# A minibinder at the aromatic loop of thioredoxin

A phenylalanine on a surface loop marks this site on thioredoxin from Mycoplasmopsis felifaucium. Tyrosine, proline and isoleucine side chains surround it, and an acidic helix runs alongside. The binder is an 89-residue helical protein. All structures and outcomes here come from computation, and none from experiment.

Target sequence: MKLLPWKDVERFIKHSENNKDVFFVFFTVENNQICKIMKRIMYSVENKYKDRQDILFYEVNAIESGLYMQPGTEYQLLEVPTFCVIQNKKIKYLGHNFYPEEILVDWIDEVCE

Starting binder sequence: SEEEEEEEILAKARRAVRRLEARVKFYIEMFKAGFIDKADIRKLKRSVEEDLEELEEVEKKMSPKYRKRVRRFKRDVEKLLEVIEKAIQ

In silico complex, binder last:
Amino acid sequence: MKLLPWKDVERFIKHSENNKDVFFVFFTVENNQICKIMKRIMYSVENKYKDRQDILFYEVNAIESGLYMQPGTEYQLLEVPTFCVIQNKKIKYLGHNFYPEEILVDWIDEVCE
Amino acid sequence: SEEEEEEEILAKARRAVRRLEARVKFYIEMFKAGFIDKADIRKLKRSVEEDLEELEEVEKKMSPKYRKRVRRFKRDVEKLLEVIEKAIQ
Repeated sequence: MKLLPWKDVERFIKHSENNKDVFFVFFTVENNQICKIMKRIMYSVENKYKDRQDILFYEVNAIESGLYMQPGTEYQLLEVPTFCVIQNKKIKYLGHNFYPEEILVDWIDEVCE
Repeated sequence: SEEEEEEEILAKARRAVRRLEARVKFYIEMFKAGFIDKADIRKLKRSVEEDLEELEEVEKKMSPKYRKRVRRFKRDVEKLLEVIEKAIQ
């Protein structure tokens, strides 16, 4: 999973030519145990979709994004890690802290159906 | 049609409850393994209580035909609250 600046990921989402492309954004901070645990699960999720060019996975440092601990933002990054599934420039699913692989996969499959 | 809308609402509720069951199980596993503490479990409990409140509102809006199905979902969530409480005793 590529770690990119939020500015680049946000640009990819806003300029996507295909409104059915799915962006899975994984917001993390460094040296956080929950983020380390969930990163292993996110590798497994990404691998399930490795043959899909319309499902894109990005890791973003939450602090560098400028969104961390900012009340009133749509990403609600008051906790990390944060899982965000975006399609057609809209957040379809948002979750914090711990999610099992089953749920994360289910989110992606539902958005793609 | 109103019936189609109610069936869609129930399908969404069923998925939400199944996802909640998976999430509760995962949190308890993480708690038992020492990766999270009781404060994290209490946050989960509050989230589950909020989901139960949403199901109560759904029940009030559903036609009598569907209310029994919503009550079953509510009982499933209530059982999850019991599991959470037992885990942090």

The binder's first helix lies across target Phe98, Tyr99, Pro100 and Ile103 and reaches Asp106 and Glu110. Each variant is made from the best design so far, called the baseline, and compared with it.

## The middle of the first helix

How does the R23L variant bind compared with the baseline? It is predicted to bind more tightly and becomes the baseline. Binder Arg23 hydrogen-bonds to the backbone of target His96 and Phe98, and to Tyr99, against which it also packs. Leucine gives up those bonds, stays against Tyr99 and adds Ile103. This largely nonpolar spot probably suits a hydrocarbon side chain better than a charge that must shed water.

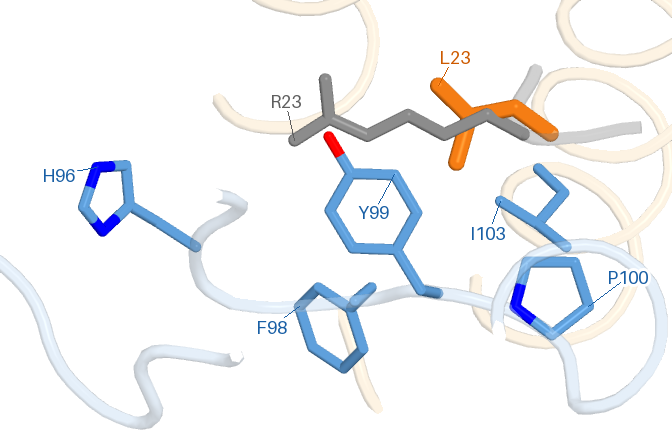
R23L near target His96, Phe98, Tyr99 and Ile103, with the old side chain gray, the new one orange and target residues blue. These views use one predicted model apiece and draw its polar contacts as dashes; the text follows the consensus of the predictions, so the two can differ.

Does A22L raise, lower or preserve binding? It raises predicted binding and is carried forward. The methyl group of binder Ala22 touches only target Ile103, whereas leucine also reaches Glu102, plausibly burying more surface.

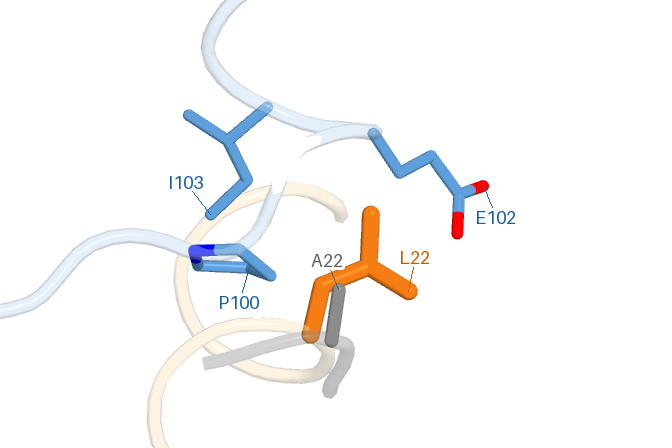
A22L beside target Pro100, Glu102 and Ile103.

## Facing the acidic helix

Is R15E/L22M better, worse or the same? It is far worse in the prediction and is dropped. In the baseline, binder Arg15 forms a salt bridge with target Glu110, and Leu22 rests on Glu102 and Ile103. The variant has no reliable placement on the target. Repulsion between Glu15 and the acidic helix is a reasonable suspect, but the two edits cannot be separated.

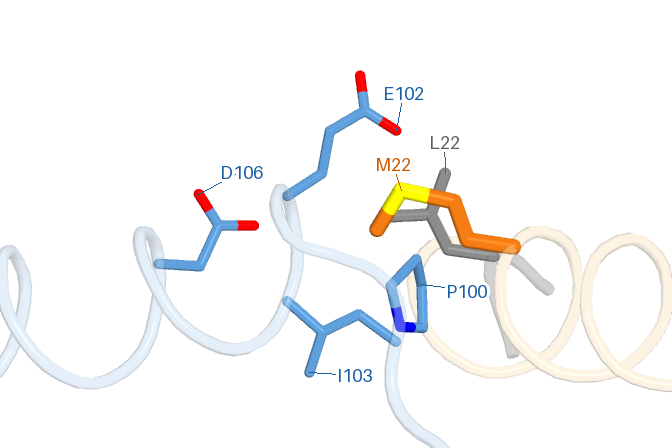
L22M, one edit of the pair, near target Glu102, Ile103 and Asp106.

How does R19T compare with the baseline? It is expected to bind far more weakly and is discarded. Binder Arg19 forms salt bridges with target Asp106 and Glu110, and both hydrogen-bonds to Tyr93 and lies against it. With threonine, no convincing complex emerges, probably because this short, neutral side chain cannot serve those partners.

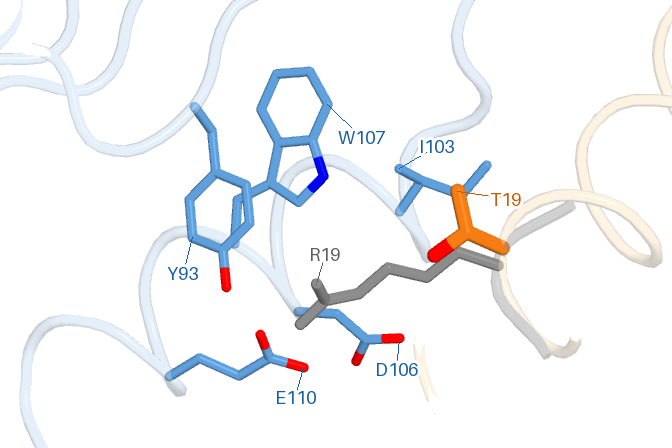
R19T among target Tyr93, Asp106, Trp107 and Glu110.

What does K12R do to binding? It roughly preserves computed binding, so the baseline stays. Neither lysine nor arginine at this first-helix position touches the target consistently, and both are positive. Binder Leu22 loses contact with target Glu102 at no evident cost.

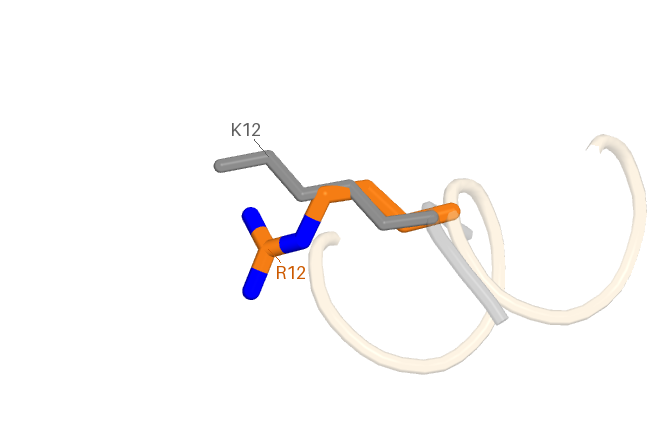
K12R, with no target residue close enough to draw.

Is R19S better, worse or the same? It is predicted to be far worse and is set aside. The binder again fails to settle clearly on the target. Serine can hydrogen-bond, but it seems to lack the reach and charge with which arginine links target Tyr93, Asp106 and Glu110.

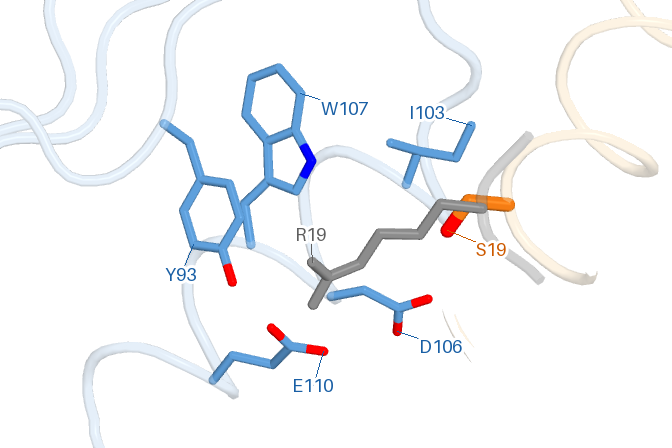
R19S facing target Tyr93, Asp106 and Glu110.

How does the R19I variant fare? Its modelled binding is far weaker, and Arg19 stays. Isoleucine offers nonpolar bulk, yet it too leaves the binding arrangement uncertain. Together, the replacements suggest that binder position 19 needs a long, positive side chain, which neither a hydroxyl nor a hydrocarbon can imitate.

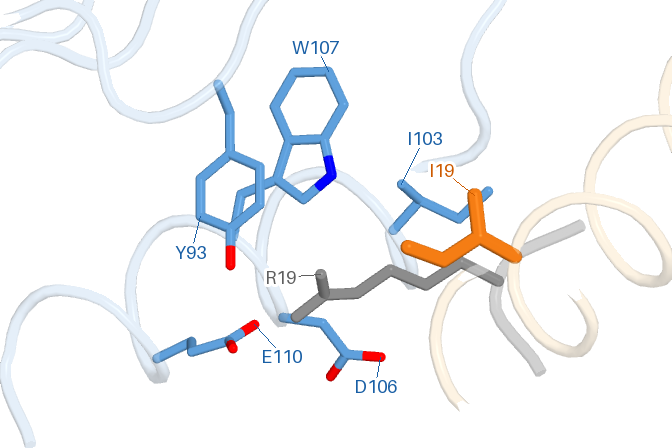
R19I near target Tyr93, Ile103, Asp106 and Glu110.

## The hydrophobic patch and its surroundings

Does F26L raise, lower or preserve binding? It lowers predicted binding and is not kept. Binder Phe26, on the first helix, spans target Ile41, Phe98, Tyr99 and Pro100. Leucine holds the loop residues but misses Ile41. Elsewhere, binder Tyr27 leaves Phe98 and Arg19 stops packing against Tyr93, although Phe35 gains target Gln33. The broad ring appears to fill this patch better.

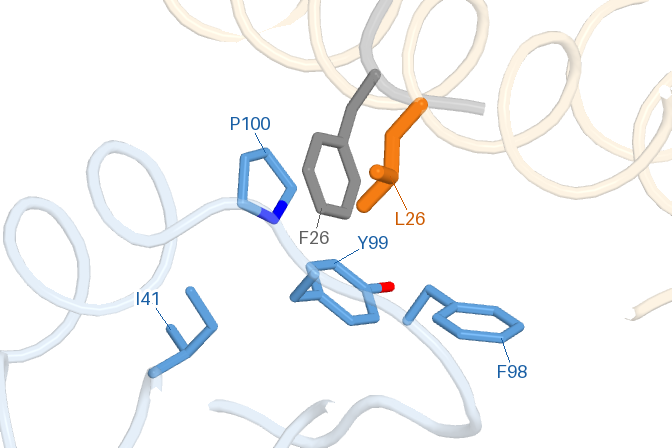
F26L against target Ile41, Phe98, Tyr99 and Pro100.

Is R15G better, worse or the same? It is computed to be worse, so the baseline stands. Glycine removes the packing and salt bridge between binder Arg15 and target Glu110, and Arg19 no longer rests against Tyr93. Glycine also tends to loosen helices, which may add to the cost.

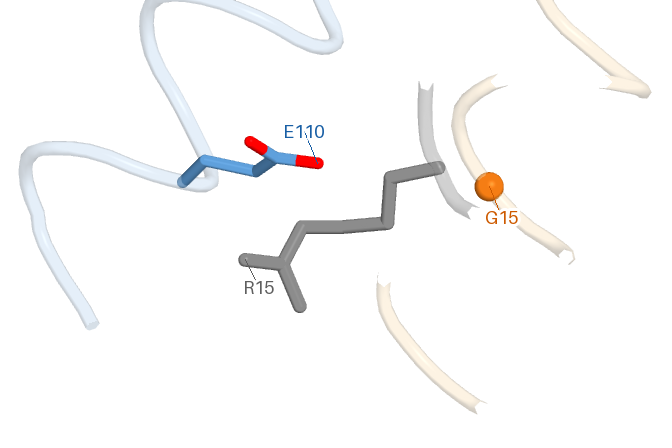
R15G opposite target Glu110.

How does E54K/Y66F compare with the baseline? It is predicted to bind more tightly, and both edits are carried forward. These positions lie on the binder's second and third helices, without lasting target contact before or after. Binder Arg15 does gain a salt bridge with target Glu113. A more positive binder might suit the acidic site, but neither edit can be credited alone.

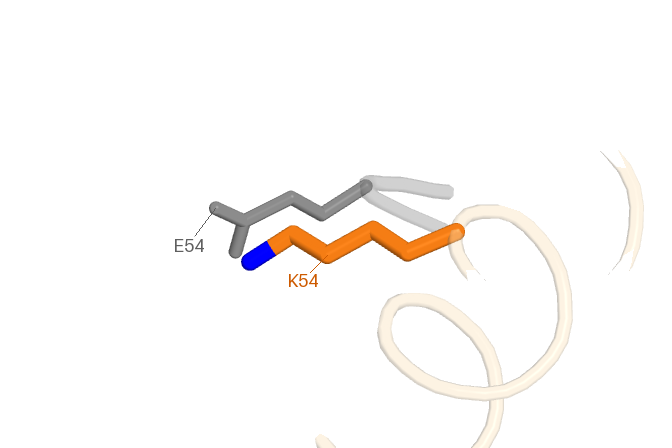
E54K, one edit of the pair, with no target residue within drawing range.

What does R15G do to binding in this baseline? It lowers modelled binding by a large margin and is dropped. Binder Arg15 now packs against target Glu110 and pairs with Glu113, and glycine does neither. Binder Arg19 also loses both its hydrogen bond and its packing with Tyr93, suggesting that Arg15 helps position its neighbour one turn along the helix.

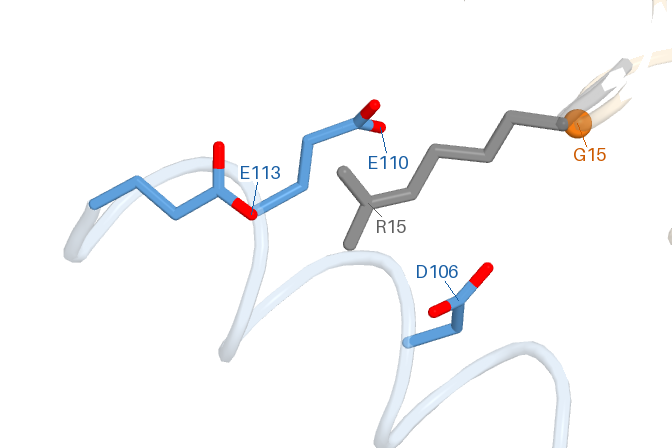
R15G near target Asp106, Glu110 and Glu113.

Is M30L better, worse or the same? It is predicted to be better and becomes the baseline. Late in the first helix, binder Met30 touches target Ile37 and Phe98. Leucine keeps only Phe98, while binder Arg19 gains contact with Ile103. The less flexible leucine may seat the helix more favorably, even with fewer partners of its own.

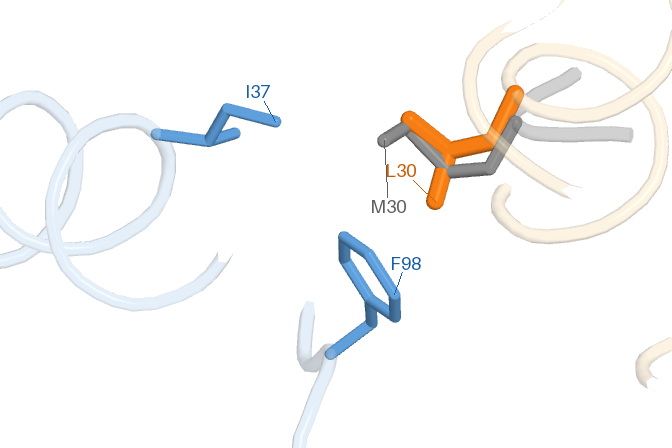
M30L beside target Ile37 and Phe98.

## The edges of the interface

How does the K12H variant compare? It is expected to bind more weakly and is discarded. Neither side chain holds a target contact, but the salt bridge from binder Arg15 to target Glu113 disappears. Histidine is mostly uncharged at neutral pH, so the tolerance for arginine here suggests that positive charge helps from a distance.

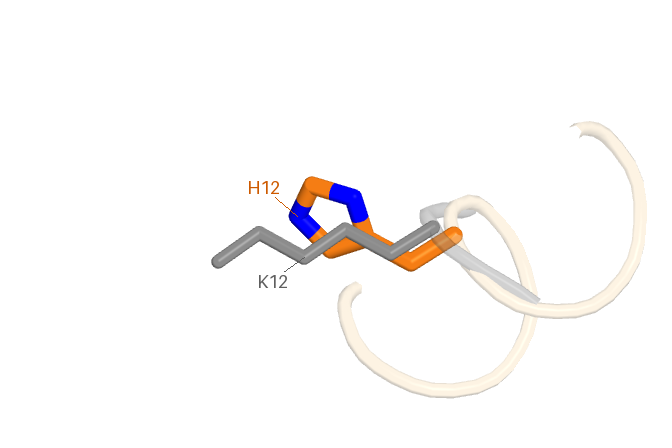
K12H, with no target residue near enough to show.

Does R15G/F35I raise, lower or preserve binding? It lowers computed binding, and neither edit is kept. Glycine removes the salt bridges that binder Arg15 now makes with target Asp106, Glu110 and Glu113. In the loop after the first helix, Phe35 touches target Ile37, whereas isoleucine touches Phe98. Binder Leu22 also loses Glu102. The earlier R15G results could account for the decline, leaving the effect of F35I unknown.

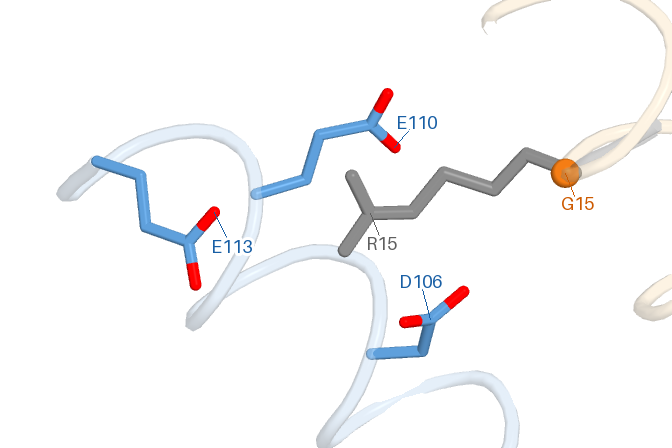
R15G, one edit of the pair, facing target Asp106, Glu110 and Glu113.

Is A11R better, worse or the same? It is better in the prediction and is carried forward. Neither alanine nor arginine at this early first-helix position touches the target steadily, so contacts do not explain the gain. Longer-range attraction to the acidic region around target Glu113 is one possibility.

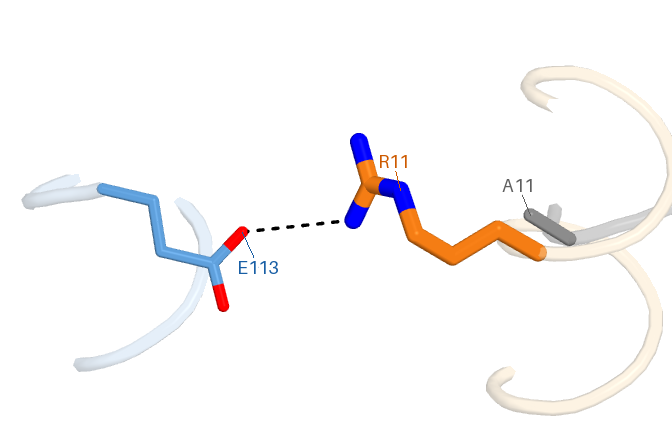
A11R with target Glu113 nearby.

How does K12H fare against this baseline? It is again predicted to bind more weakly, and Lys12 stays. Both side chains only graze target Glu110. Binder Leu22 loses Glu102, but that also happens with K12R at no apparent cost, so lost charge is the likelier explanation.

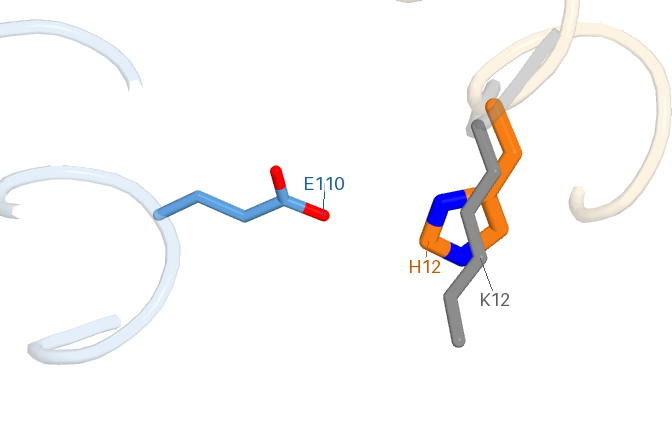
K12H near target Glu110.

What does D76N do to binding? It leaves modelled binding about the same and is not adopted. Neither aspartate nor asparagine at this third-helix position engages the target. Evidently, making the binder more positive does not help at every position.

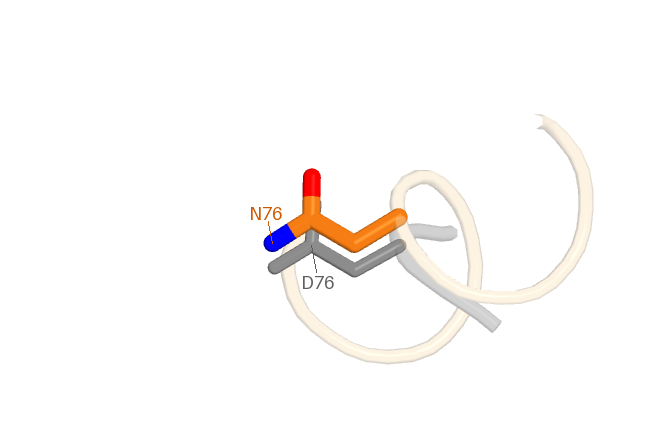
D76N, with no target residue close enough to appear.

## The flanks of the hydrophobic patch

Is L22I/L30V better, worse or the same? It is predicted to be worse, and both leucines stay. The partners are unchanged: binder position 22 touches target Glu102 and Ile103, and position 30 touches Phe98. Isoleucine and valine branch close to the backbone and may fit less snugly or favor the helix less, but the loss cannot be assigned to either.

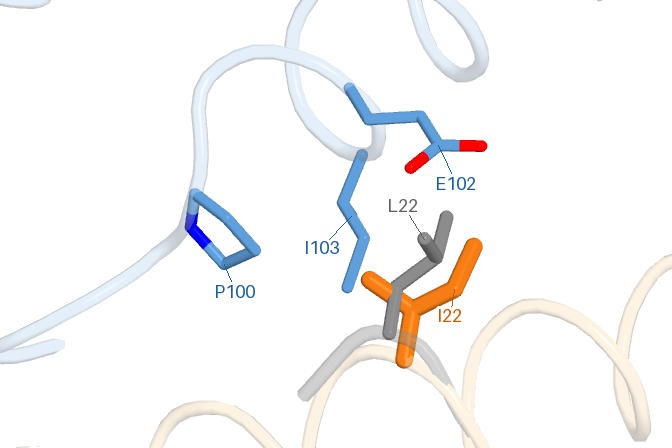
L22I, one edit of the pair, beside target Pro100, Glu102 and Ile103.

## The complete interface

The best design carries A11R/A22L/R23L/M30L/E54K/Y66F. It is predicted to bind far better than the starting design, with a confidently modelled interface.

Final binder sequence: SEEEEEEEILRKARRAVRRLELLVKFYIELFKAGFIDKADIRKLKRSVEEDLEKLEEVEKKMSPKFRKRVRRFKRDVEKLLEVIEKAIQ

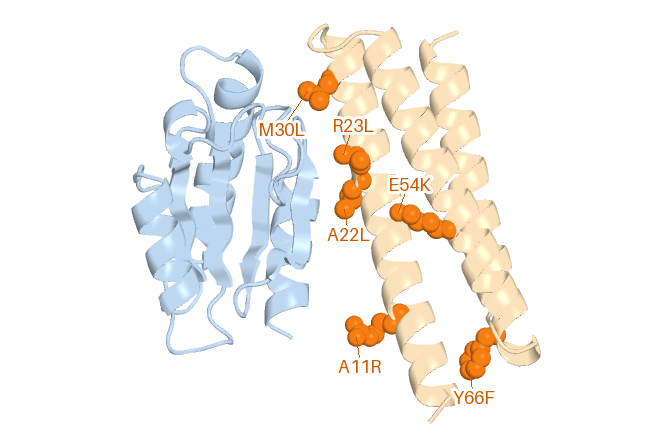
The final complex, with the target pale blue, the binder pale orange and side chains that differ from the start as orange spheres.

The predictions favor a helix that is positive toward one end and hydrophobic further along. Binder Arg19 anchors the charged part, pairing with target Asp106 and Glu110, hydrogen-bonding to Tyr93 and lying against Ile103 and Trp107. Arg15 supports it by bridging to Asp106 and Glu113. Arginine at 11 and lysine or arginine at 12 are also favored, despite little direct contact.

For the hydrophobic part, the predictions favor leucines at binder positions 22 and 23 against target Ile103, phenylalanine at 26 across Ile41 and the aromatic loop, and leucine at 30 on Phe98. Binder Tyr27, Phe35 and Ile36 complete this surface, though none is varied alone. The computed outcomes argue against short, neutral side chains at 19, glycine at 15, histidine at 12, a return to arginine at 23, leucine at 26, and isoleucine at 22 combined with valine at 30.